The target was an acetyltransferase from Actinomycetes, shown here as a sequence that may be one domain of it: MGEQKERMLRGELYRDNDPELEAERERAQRLCDEFNRSEAGERAGREATLRALLGKFGEGSWIRPRFQCDYGYLIEIGTNSFLNFDAILLDCAPISIGNDVSIGPRCQLLTALHPMEDHELRRQRWETAAPIRIGNNVWFGGGVIVCPGVTVGDDTVVGAGSVVTRDLPPKVFAAGNPARVIREL
The starting binder was a nanobody, numbered sequentially from its first residue: QVQLVESGGGSVQAGGSLRLSCAASGYTGILLLVGWFRQAPGKEREGVAALSVLFGSTYYADSVKGRFTVSLDNAKNTVYLQMNSLKPEDTALYYCAASTEYGSAKLNPELYDYWGQGTQVTVSA

A model of the two together, with the target as the first chain:
């Protein structure tokens, strides 16, 4: 394991143009391409591709194509969870999705961070990332965006089109950009 | 090179408990999986328990669920296996293993790059 991958996995500043990281993203892209080119009804083939791509793909879970991610092995999905069309998981840090989760179409889980204040570090393509955790029995409406480092508690519902910039407690309905807790469930 | 050293093995009567330890040293990278495997005489090596360093999640063989607990002390770089309610069929040579690779088959020995020399556990009826 090279220095840049170690930095990435520690959540430190790293350079993503590293040959090891490029090769890992290329592997993930080939598996995503295979999955996304599969035909309807190829359930066993799709499942095998997702199990080769993802760090965990629990029993009873399914994903509708198209699906995109950076590394794949930094994604764990529990049991009986569902990702609808056009999910994007930027897994430069761990992304965990629990059991019985329903993710609406065009949702994005974005772990990647670029320097905001240091314009030169950003120009030089230094990055960091922060993990995302989605609890059990969570429902996202379509078009939800989750920002880096966010945890969404168990049994929480997020309204369509929301941008989740901070942790959400369990058992709430939240919505908006930025998302706010609207009521307890 | 990663070096893994097991300790805590021994003899115990059925129903008893043991705690195995595995000290990891000699590495400059990140270990992504740590696990415990066992091999009884005349049998193939089998996965017992694993811990994901990335996610903190644990995985167990069906034969040990509810009886064994894997844990990690990051400050000591030490992996533990707490074995409770031991049975004669748990008698085996127990190996600590670690991987710099991450994959879905957490209890598959082929996923693991580094292996300890093993510590014997003997459970008498």
């Amino acid at each position: 394991m090279g220095e840049q991958k170690e930095r990435m996995l520690r959540g430190e500043l790293y350079r993503d143009n590293d040959p090891e990281l490029e090769a890992e993203r290329e592997r993930a892209q080939r598996l995503c391409d295979e999955f996304n080119r599969s035909e309807a009804g190829e359930r066993a083939g799709r499942e095998a591709t997702l199990r080769a791509l993802l760090g965990k793909f629990g029993e009873g879970s399914w994903i509708r194509p198209r699906f995109q991610c950076d590394y794949g092995y930094l994604i764990e999905i529990g049991t009986n969870s569902f990702l609808n069309f056009d999910a994007i998981l930027l897994d430069c840090a761990p992304i965990s999705i629990g059991n019985d989760v329903s993710i609406g179409p065009r949702c994005q889980l974005l772990t990647a961070l670029h320097p905001m204040e240091d314009h030169e570090l950003r120009r030089q393509r230094w990055e960091t990332a922060a993990p995302i955790r989605i609890g059990n029995n969570v429902w996202f409406g379509g078009g939800v965006i989750v920002c880096p480092g966010v945890t969404v508690g168990d049994d929480t519902v997020v309204g369509a089109g929301s941008v989740v910039t901070r942790d959400l407690p369990p058992k709430v309905f939240a919505a908006g950009n930025p998302a706010r807790v609207i009521r307890e469930l | 090179q990663v070096q893994l050293v097991e300790s805590g093995g021994g003899s115990v009567q059925a129903g008893g408990s043991l705690r195995l330890s595995c000290a990891a040293s000699g590495y400059t990278g990140i270990l992504l999986l740590v696990g415990w495997f066992r091999q009884a005489p005349g049998k193939e090596r089998e996965g017992v328990a694993a811990l994901s360093v990335l996610f903190g999640s644990t995985y167990y063989a069906d034969s040990v669920k509810g009886r064994f607990t894997v844990s990690l002390d990051n400050a000591k770089n030490t992996v533990y296996l707490q074995m409770n309610s031991l049975k004669p069929e748990d008698t085996a040579l127990y190996y600590c293993a670690a991987s710099t690779e991450y994959g879905s088959a957490k209890l598959n020995p082929e996923l693991y790059d580094y292996w300890g020399q093993g510590t014997q556990v003997t459970v008498s009826a």
Everything said here about structure or binding came from computation, and none of it was measured in a laboratory.

### Variant 1: I30W

The first change replaced isoleucine with tryptophan at position 30, in CDR1 of the nanobody. Predicted affinity fell sharply, and the starting design stayed the incumbent. I30 had rested against the target's M1 and three residues of its helices, E6, L9 and R10. With W30, the model could not settle on a reliable placement, so its new contacts are unknown. Tryptophan is much larger than isoleucine, and the likely inference is that this site had little room for it.

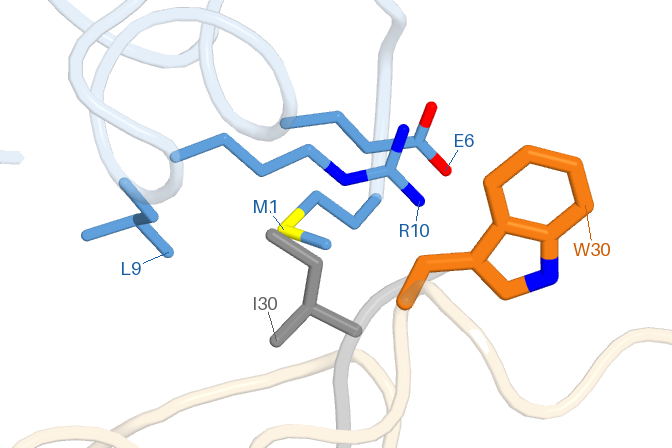
The I30W change, with the old side chain in gray, the new one in orange and the target's M1, E6, L9 and R10 in blue. These views use one predicted model apiece and draw its polar contacts as dashes; the text goes by what most predictions agree on, which may be fewer bonds.

### Variant 2: S52R, F55L and S104D

Three changes came together: S52R and F55L in CDR2, and S104D in CDR3. The variant was far inferior by the score, and the incumbent held. F55 had been the broadest hydrophobic contact, covering the target's L74, I75, E76, P94 and S96. S52 had only grazed E76, and S104 had lightly touched R51, L54 and G55. No dependable pose emerged for the replacements. Losing the aromatic ring at 55 may have hurt, but the three effects could not be separated.

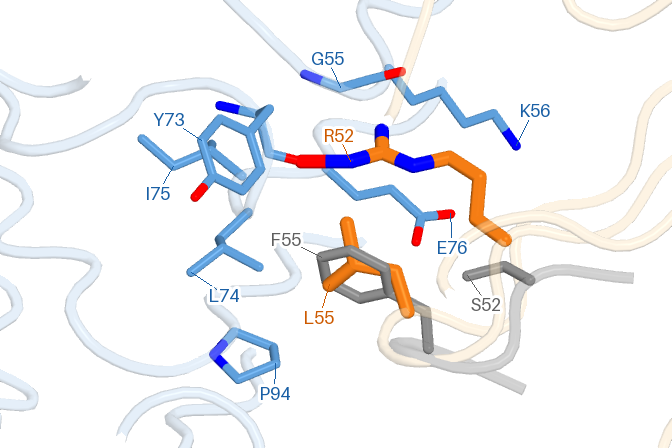
The S52R and F55L changes, shown with the target's G55, K56, Y73, L74, I75, E76 and P94.

### Variant 3: Y102N

Next, the tyrosine at position 102, in CDR3, became asparagine. This variant was superior by the score and became the new incumbent. Y102 had lain against the target's G55, Y73 and E76, with a hydrogen bond to E76. N102 kept a hydrogen bond to E76, stayed against Y73 and added a hydrogen bond to that residue's backbone. Nearby, the binder's S52 now hydrogen-bonded to E76 as well, L32 reached Y73 and L54 reached P94. A plausible reason is that the small, polar amide could satisfy two polar partners at once.

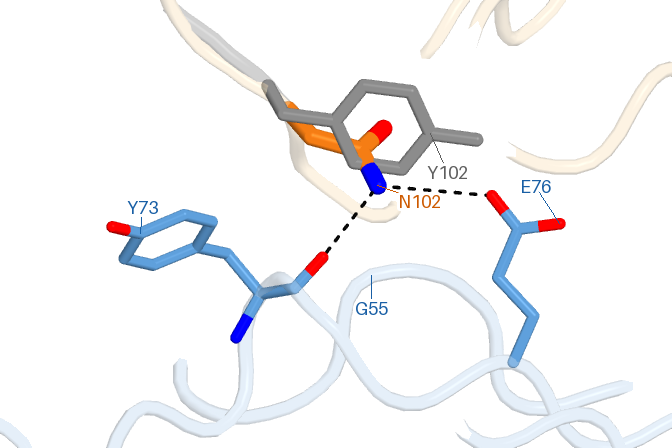
The Y102N change, shown with the target's G55, Y73 and E76.

### Variant 4: S52T

In CDR2, S52 was changed to threonine, which keeps the hydroxyl and adds one methyl group. The modelled interaction became much weaker, so the incumbent was kept. S52 had been hydrogen-bonded to the target's E76. For T52 the model gave no placement worth trusting, so whether that bond survived is unknown. Since the hydroxyl was still there, the added bulk is the natural suspect.

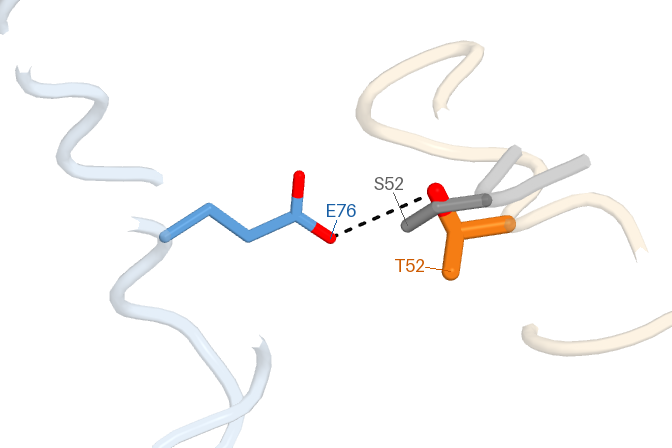
The S52T change, shown with the target's E76.

### Variant 5: T28A, L32T and Y59R

This variant carried two changes in CDR1, T28A and L32T, and one in CDR2, Y59R. Together they were predicted to impair binding severely, and the incumbent was unchanged. T28 had made only a glancing contact with the target's E6, while L32 lay against Y73 and Y59 against K56. The replacements had no well-defined pose. Y59R brought a positive charge to a place beside the target's lysine, where repulsion is plausible, but the share of each change stayed unknown.

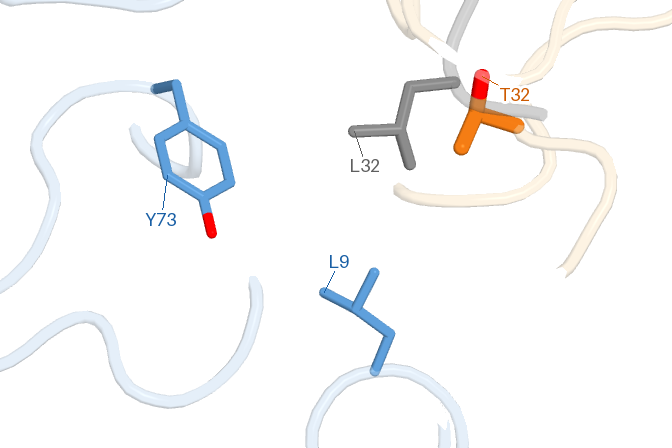
The L32T change, shown with the target's L9 and Y73.

### Variant 6: S104N

Here S104, in CDR3, became asparagine. Predicted affinity rose, and the variant became the incumbent. S104 had already hydrogen-bonded to the backbone of the target's R51 and L54 while lying against R51. N104 kept all of that, added a hydrogen bond to the backbone of F57 and came up against K56. Its own backbone also hydrogen-bonded to the backbone of G55. The longer amide side chain probably reached polar groups that the short serine could not.

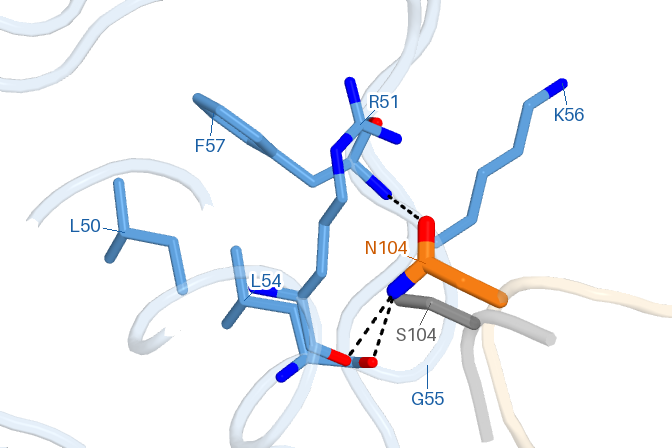
The S104N change, shown with the target's L50, R51, L54, G55, K56 and F57.

### Variant 7: L31F, Y59T and A105G

Three more changes arrived together: L31F in CDR1, Y59T in CDR2 and A105G in CDR3. The variant was predicted to improve binding, and it replaced the incumbent. The contacts did not show why. Y59 had lain against the target's K56 and hydrogen-bonded to E76, yet T59 had no lasting contact at all. Positions 31 and 105 had none before or after, and the backbone bond between N104 and the target's G55 disappeared. The gain belonged to the set, and no single change could claim it.

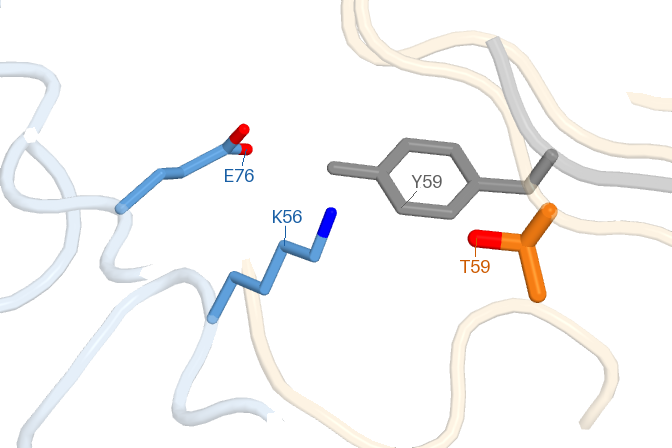
The Y59T change, shown with the target's K56 and E76.

### Variant 8: L32I

L32, in CDR1, was exchanged for isoleucine, its isomer. The variant was inferior by the score, though not drastically so, and the incumbent remained. Both side chains lay against the target's Y73. The difference appeared next door, where the binder's L54 left P94 and moved onto L9. Because leucine and isoleucine match in size and polarity, the cause was probably their shape.

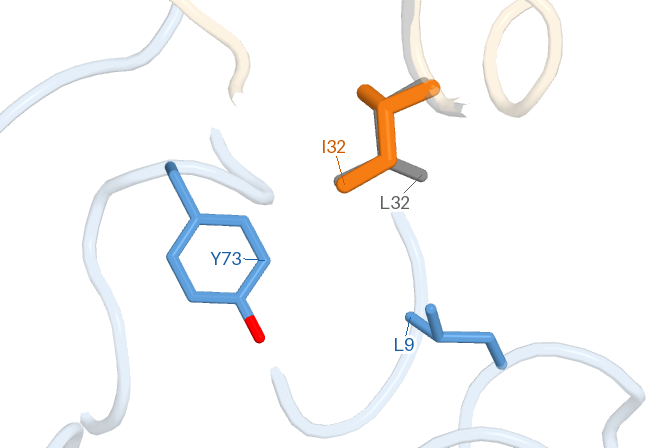
The L32I change, shown with the target's L9 and Y73.

### Variant 9: L54F

In CDR2, L54 was replaced by phenylalanine. Predicted affinity dropped a long way, leaving the incumbent in place. L54 had rested on the target's P94, and F54 covered both P94 and L9. The binder's L32 also gained L9, and N102 gained packing against Y73. Against that, I30 lost L9 and N104 lost K56. The larger ring may have pushed its neighbors aside, but the contact changes alone did not account for so large a fall.

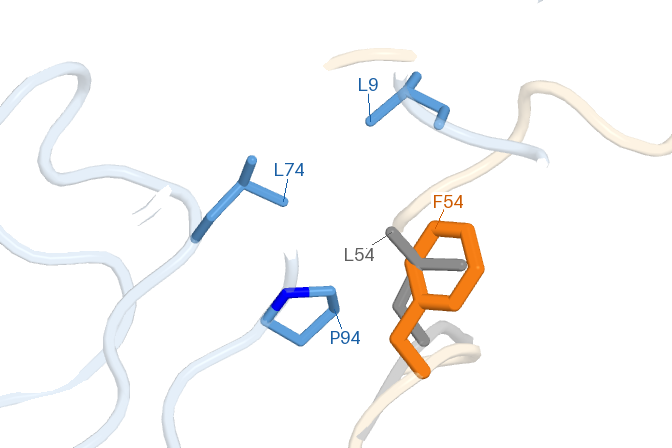
The L54F change, shown with the target's L9, L74 and P94.

### Variant 10: N102Y

This change put tyrosine back at position 102, now alongside the later changes. The modelled interaction grew far weaker, and the incumbent stayed. N102 had packed against the target's G55 and hydrogen-bonded to both E76 and the backbone of Y73. Y102 covered G55, Y73 and E76 and kept its hydrogen bond to E76, but lost the one to the Y73 backbone. S52 lost its bond to E76 too. The bulkier ring probably cost more in polar contacts than it returned in packing.

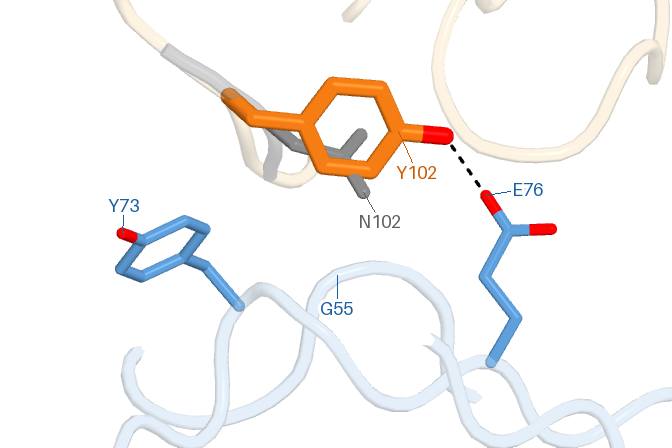
The N102Y change, shown with the target's G55, Y73 and E76.

### Variant 11: K106E

At position 106, in CDR3, lysine became glutamate. This was predicted to impair binding greatly, and the incumbent was retained. K106 had formed a salt bridge with the target's E76 and a hydrogen bond to the backbone of G55. E106 merely skimmed G55 and K56. N104 regained its backbone bond with G55, while N102 lost its packing there. The simplest inference is charge: a glutamate facing E76 would replace attraction with repulsion.

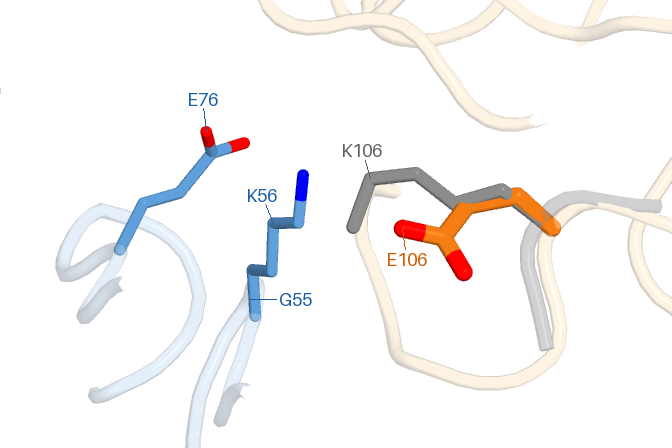
The K106E change, shown with the target's G55, K56 and E76.

### Variant 12: T100N

T100, at the edge of the contact area in CDR3, was changed to asparagine. The score was essentially level, so the incumbent was not replaced. T100 had only lightly touched the target's M1 and K5, and N100 had no lasting contact with either. With so little at stake in the original contact, a flat result was unsurprising.

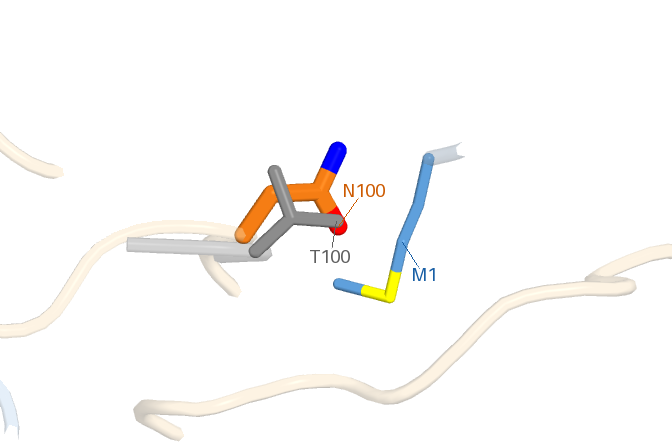
The T100N change, shown with the target's M1.

### Variant 13: G29K, S57R and N102L

This variant combined G29K in CDR1, S57R in CDR2 and N102L in CDR3. It was far inferior by the score, and the incumbent stood. G29 had barely met the target's E6, S57 had hydrogen-bonded to E76, and N102 had bonded to E76 and the Y73 backbone. The model offered no credible pose for the new side chains. Leucine cannot form side-chain hydrogen bonds, which may have contributed, but the other two changes could not be excluded.

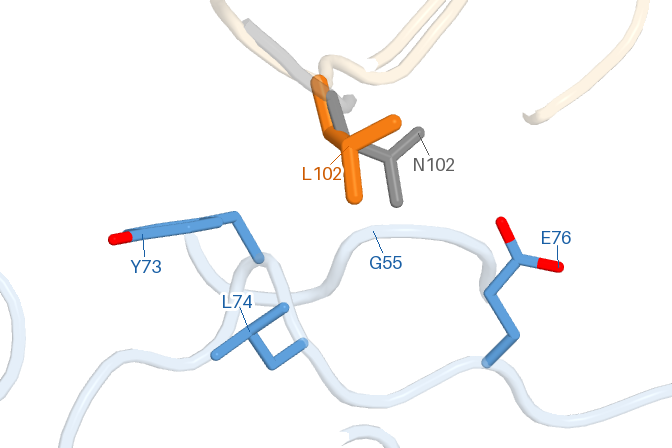
The N102L change, laid onto the earlier design's pose, with the target's G55, Y73, L74 and E76.

### Variant 14: L32Y, S52Y and N102R

Again three changes came at once: L32Y in CDR1, S52Y in CDR2 and N102R in CDR3. Predicted affinity fell heavily, and the incumbent carried on. The residues replaced had held Y73 through L32, E76 through S52, and both of these plus G55 through N102. Where the new side chains would sit was left unresolved. All three were larger than those they replaced, so crowding is a reasonable guess, though not one that can be pinned to a single position.

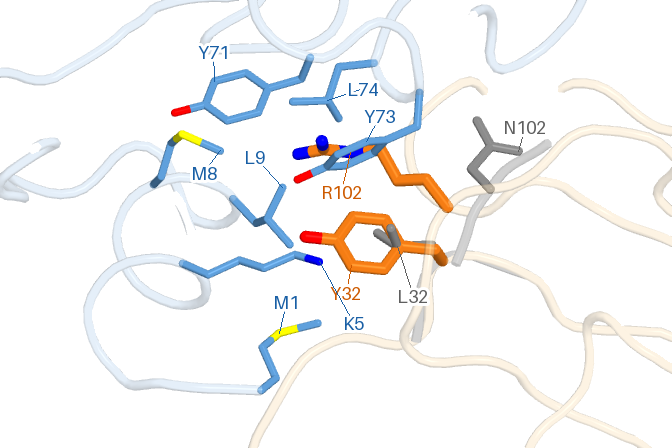
The L32Y and N102R changes, laid onto the earlier design's pose, with the target's M1, K5, M8, L9, Y71, Y73 and L74.

### Variant 15: F55Y

F55, in CDR2, became tyrosine, which keeps the ring and adds a hydroxyl. The modelled interaction weakened greatly, and the incumbent was untouched. F55 had packed against the target's L74, I75, E76, P94 and S96. Y55 had no pose the model could stand behind. The aromatic ring was preserved, so the likely trouble was the extra polar group in a largely hydrophobic setting.

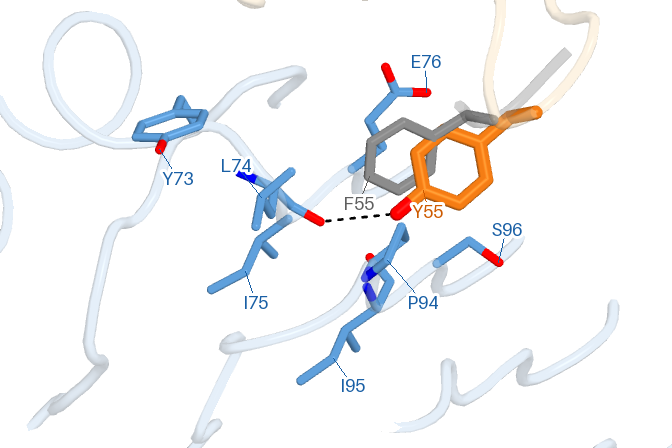
The F55Y change, shown with the target's Y73, L74, I75, E76, P94, I95 and S96.

### Variant 16: N102F

Position 102 came up again, this time as phenylalanine. Binding was predicted to be much poorer, and the incumbent was kept. F102 lay against the target's Y73 and L74, but both of N102's hydrogen bonds, to E76 and to the backbone of Y73, were gone. N104 also lost its bond to the L54 backbone and its contact with K56. Hydrophobic packing apparently did not repay the lost polar contacts.

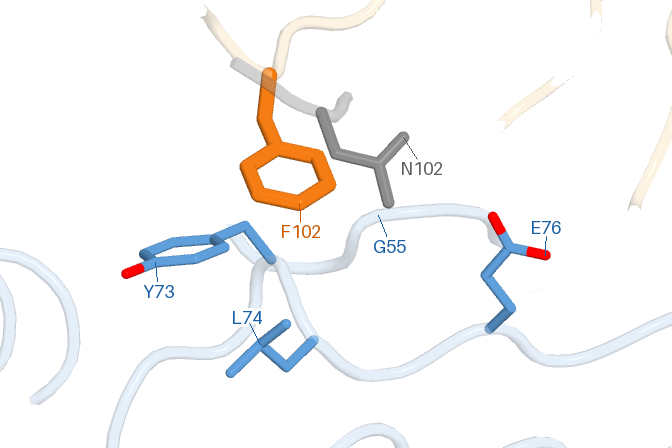
The N102F change, shown with the target's G55, Y73, L74 and E76.

### Variant 17: L54R

L54, in CDR2, was changed to arginine. The variant was far inferior by the score, and the incumbent persisted. R54 actually made more contacts of its own: it stayed on the target's P94, added L9 and hydrogen-bonded to the L9 backbone. Meanwhile, I30 lost its packing on L9 and R10. The long, charged side chain may have disturbed that hydrophobic neighbor, although the contacts only partly explained the size of the drop.

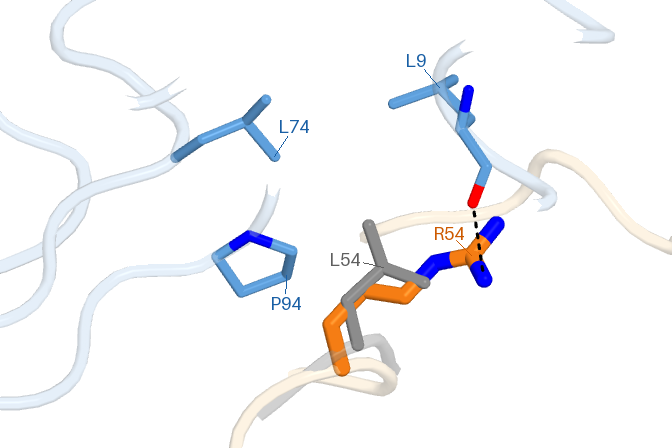
The L54R change, shown with the target's L9, L74 and P94.

### Variant 18: N102L

Here N102L was tried by itself. Predicted affinity fell steeply, and the incumbent remained. L102 packed against the target's Y73 but lost the hydrogen bonds to E76 and the Y73 backbone, and L32 lost Y73. The missing polar contacts were again the likely reason. This also showed that N102L alone was enough for a large predicted loss, though not how much G29K and S57R had added earlier.

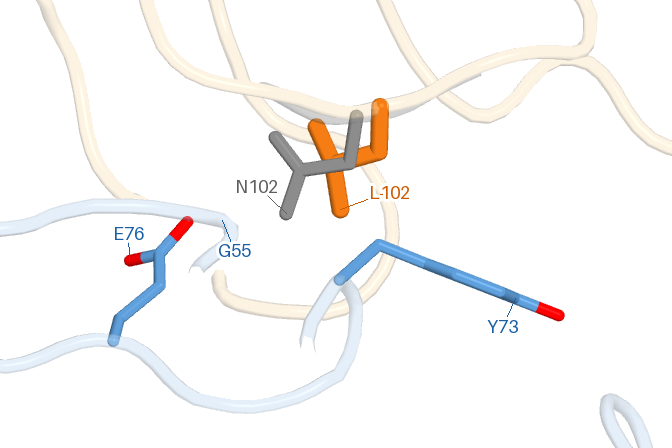
The N102L change, shown with the target's G55, Y73 and E76.

### The best design

The overall best was the variant 7 design, carrying Y102N, S104N, L31F, Y59T and A105G. It was far superior to the starting design by the score, and its modelled interface was well defined.

Its sequence was: QVQLVESGGGSVQAGGSLRLSCAASGYTGIFLLVGWFRQAPGKEREGVAALSVLFGSTTYADSVKGRFTVSLDNAKNTVYLQMNSLKPEDTALYYCAASTENGNGKLNPELYDYWGQGTQVTVSA

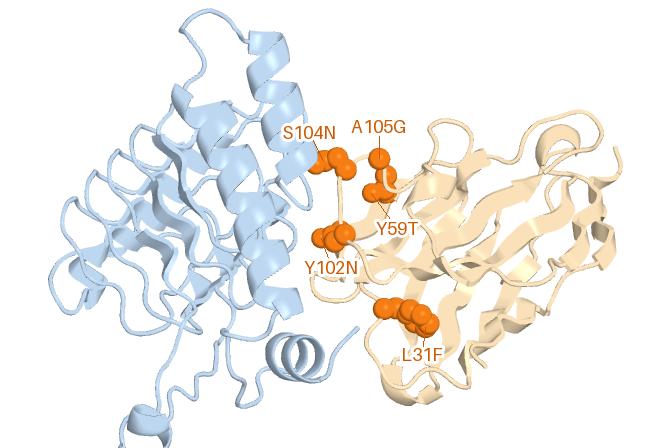
The whole final complex, with the target in pale blue, the binder in pale orange and the side chains that differ from the start as orange spheres.

### What this target wants from a binder

The predictions favored a polar center with hydrophobic contacts around it. At the center was the target's E76, which called for small polar partners and a positive charge. Asparagine at 102 outscored tyrosine, phenylalanine and leucine, apparently because it bonded to both E76 and the Y73 backbone. Serine at 52 did not tolerate even threonine. Lysine at 106 was worth keeping, and a negative charge there was to be avoided. S57 also bonded to E76, but it was changed only in company, so its importance is less certain.

Asparagine at 104 suited the exposed backbone of the target's R51, L54 and F57. Aspartate there was tried only within a failing set, so it remains unjudged.

Among the hydrophobic positions, the predictions favored phenylalanine at 55, without a hydroxyl, isoleucine rather than tryptophan at 30, and leucine at 32 and 54. At 54, extra contacts did not rescue phenylalanine or arginine, a warning against judging a change by its contact count.

Position 100 seemed indifferent to the one change tried. Position 59 could give up its tyrosine contacts within a successful set, but whether threonine itself helped is unknown, as it is for L31F and A105G.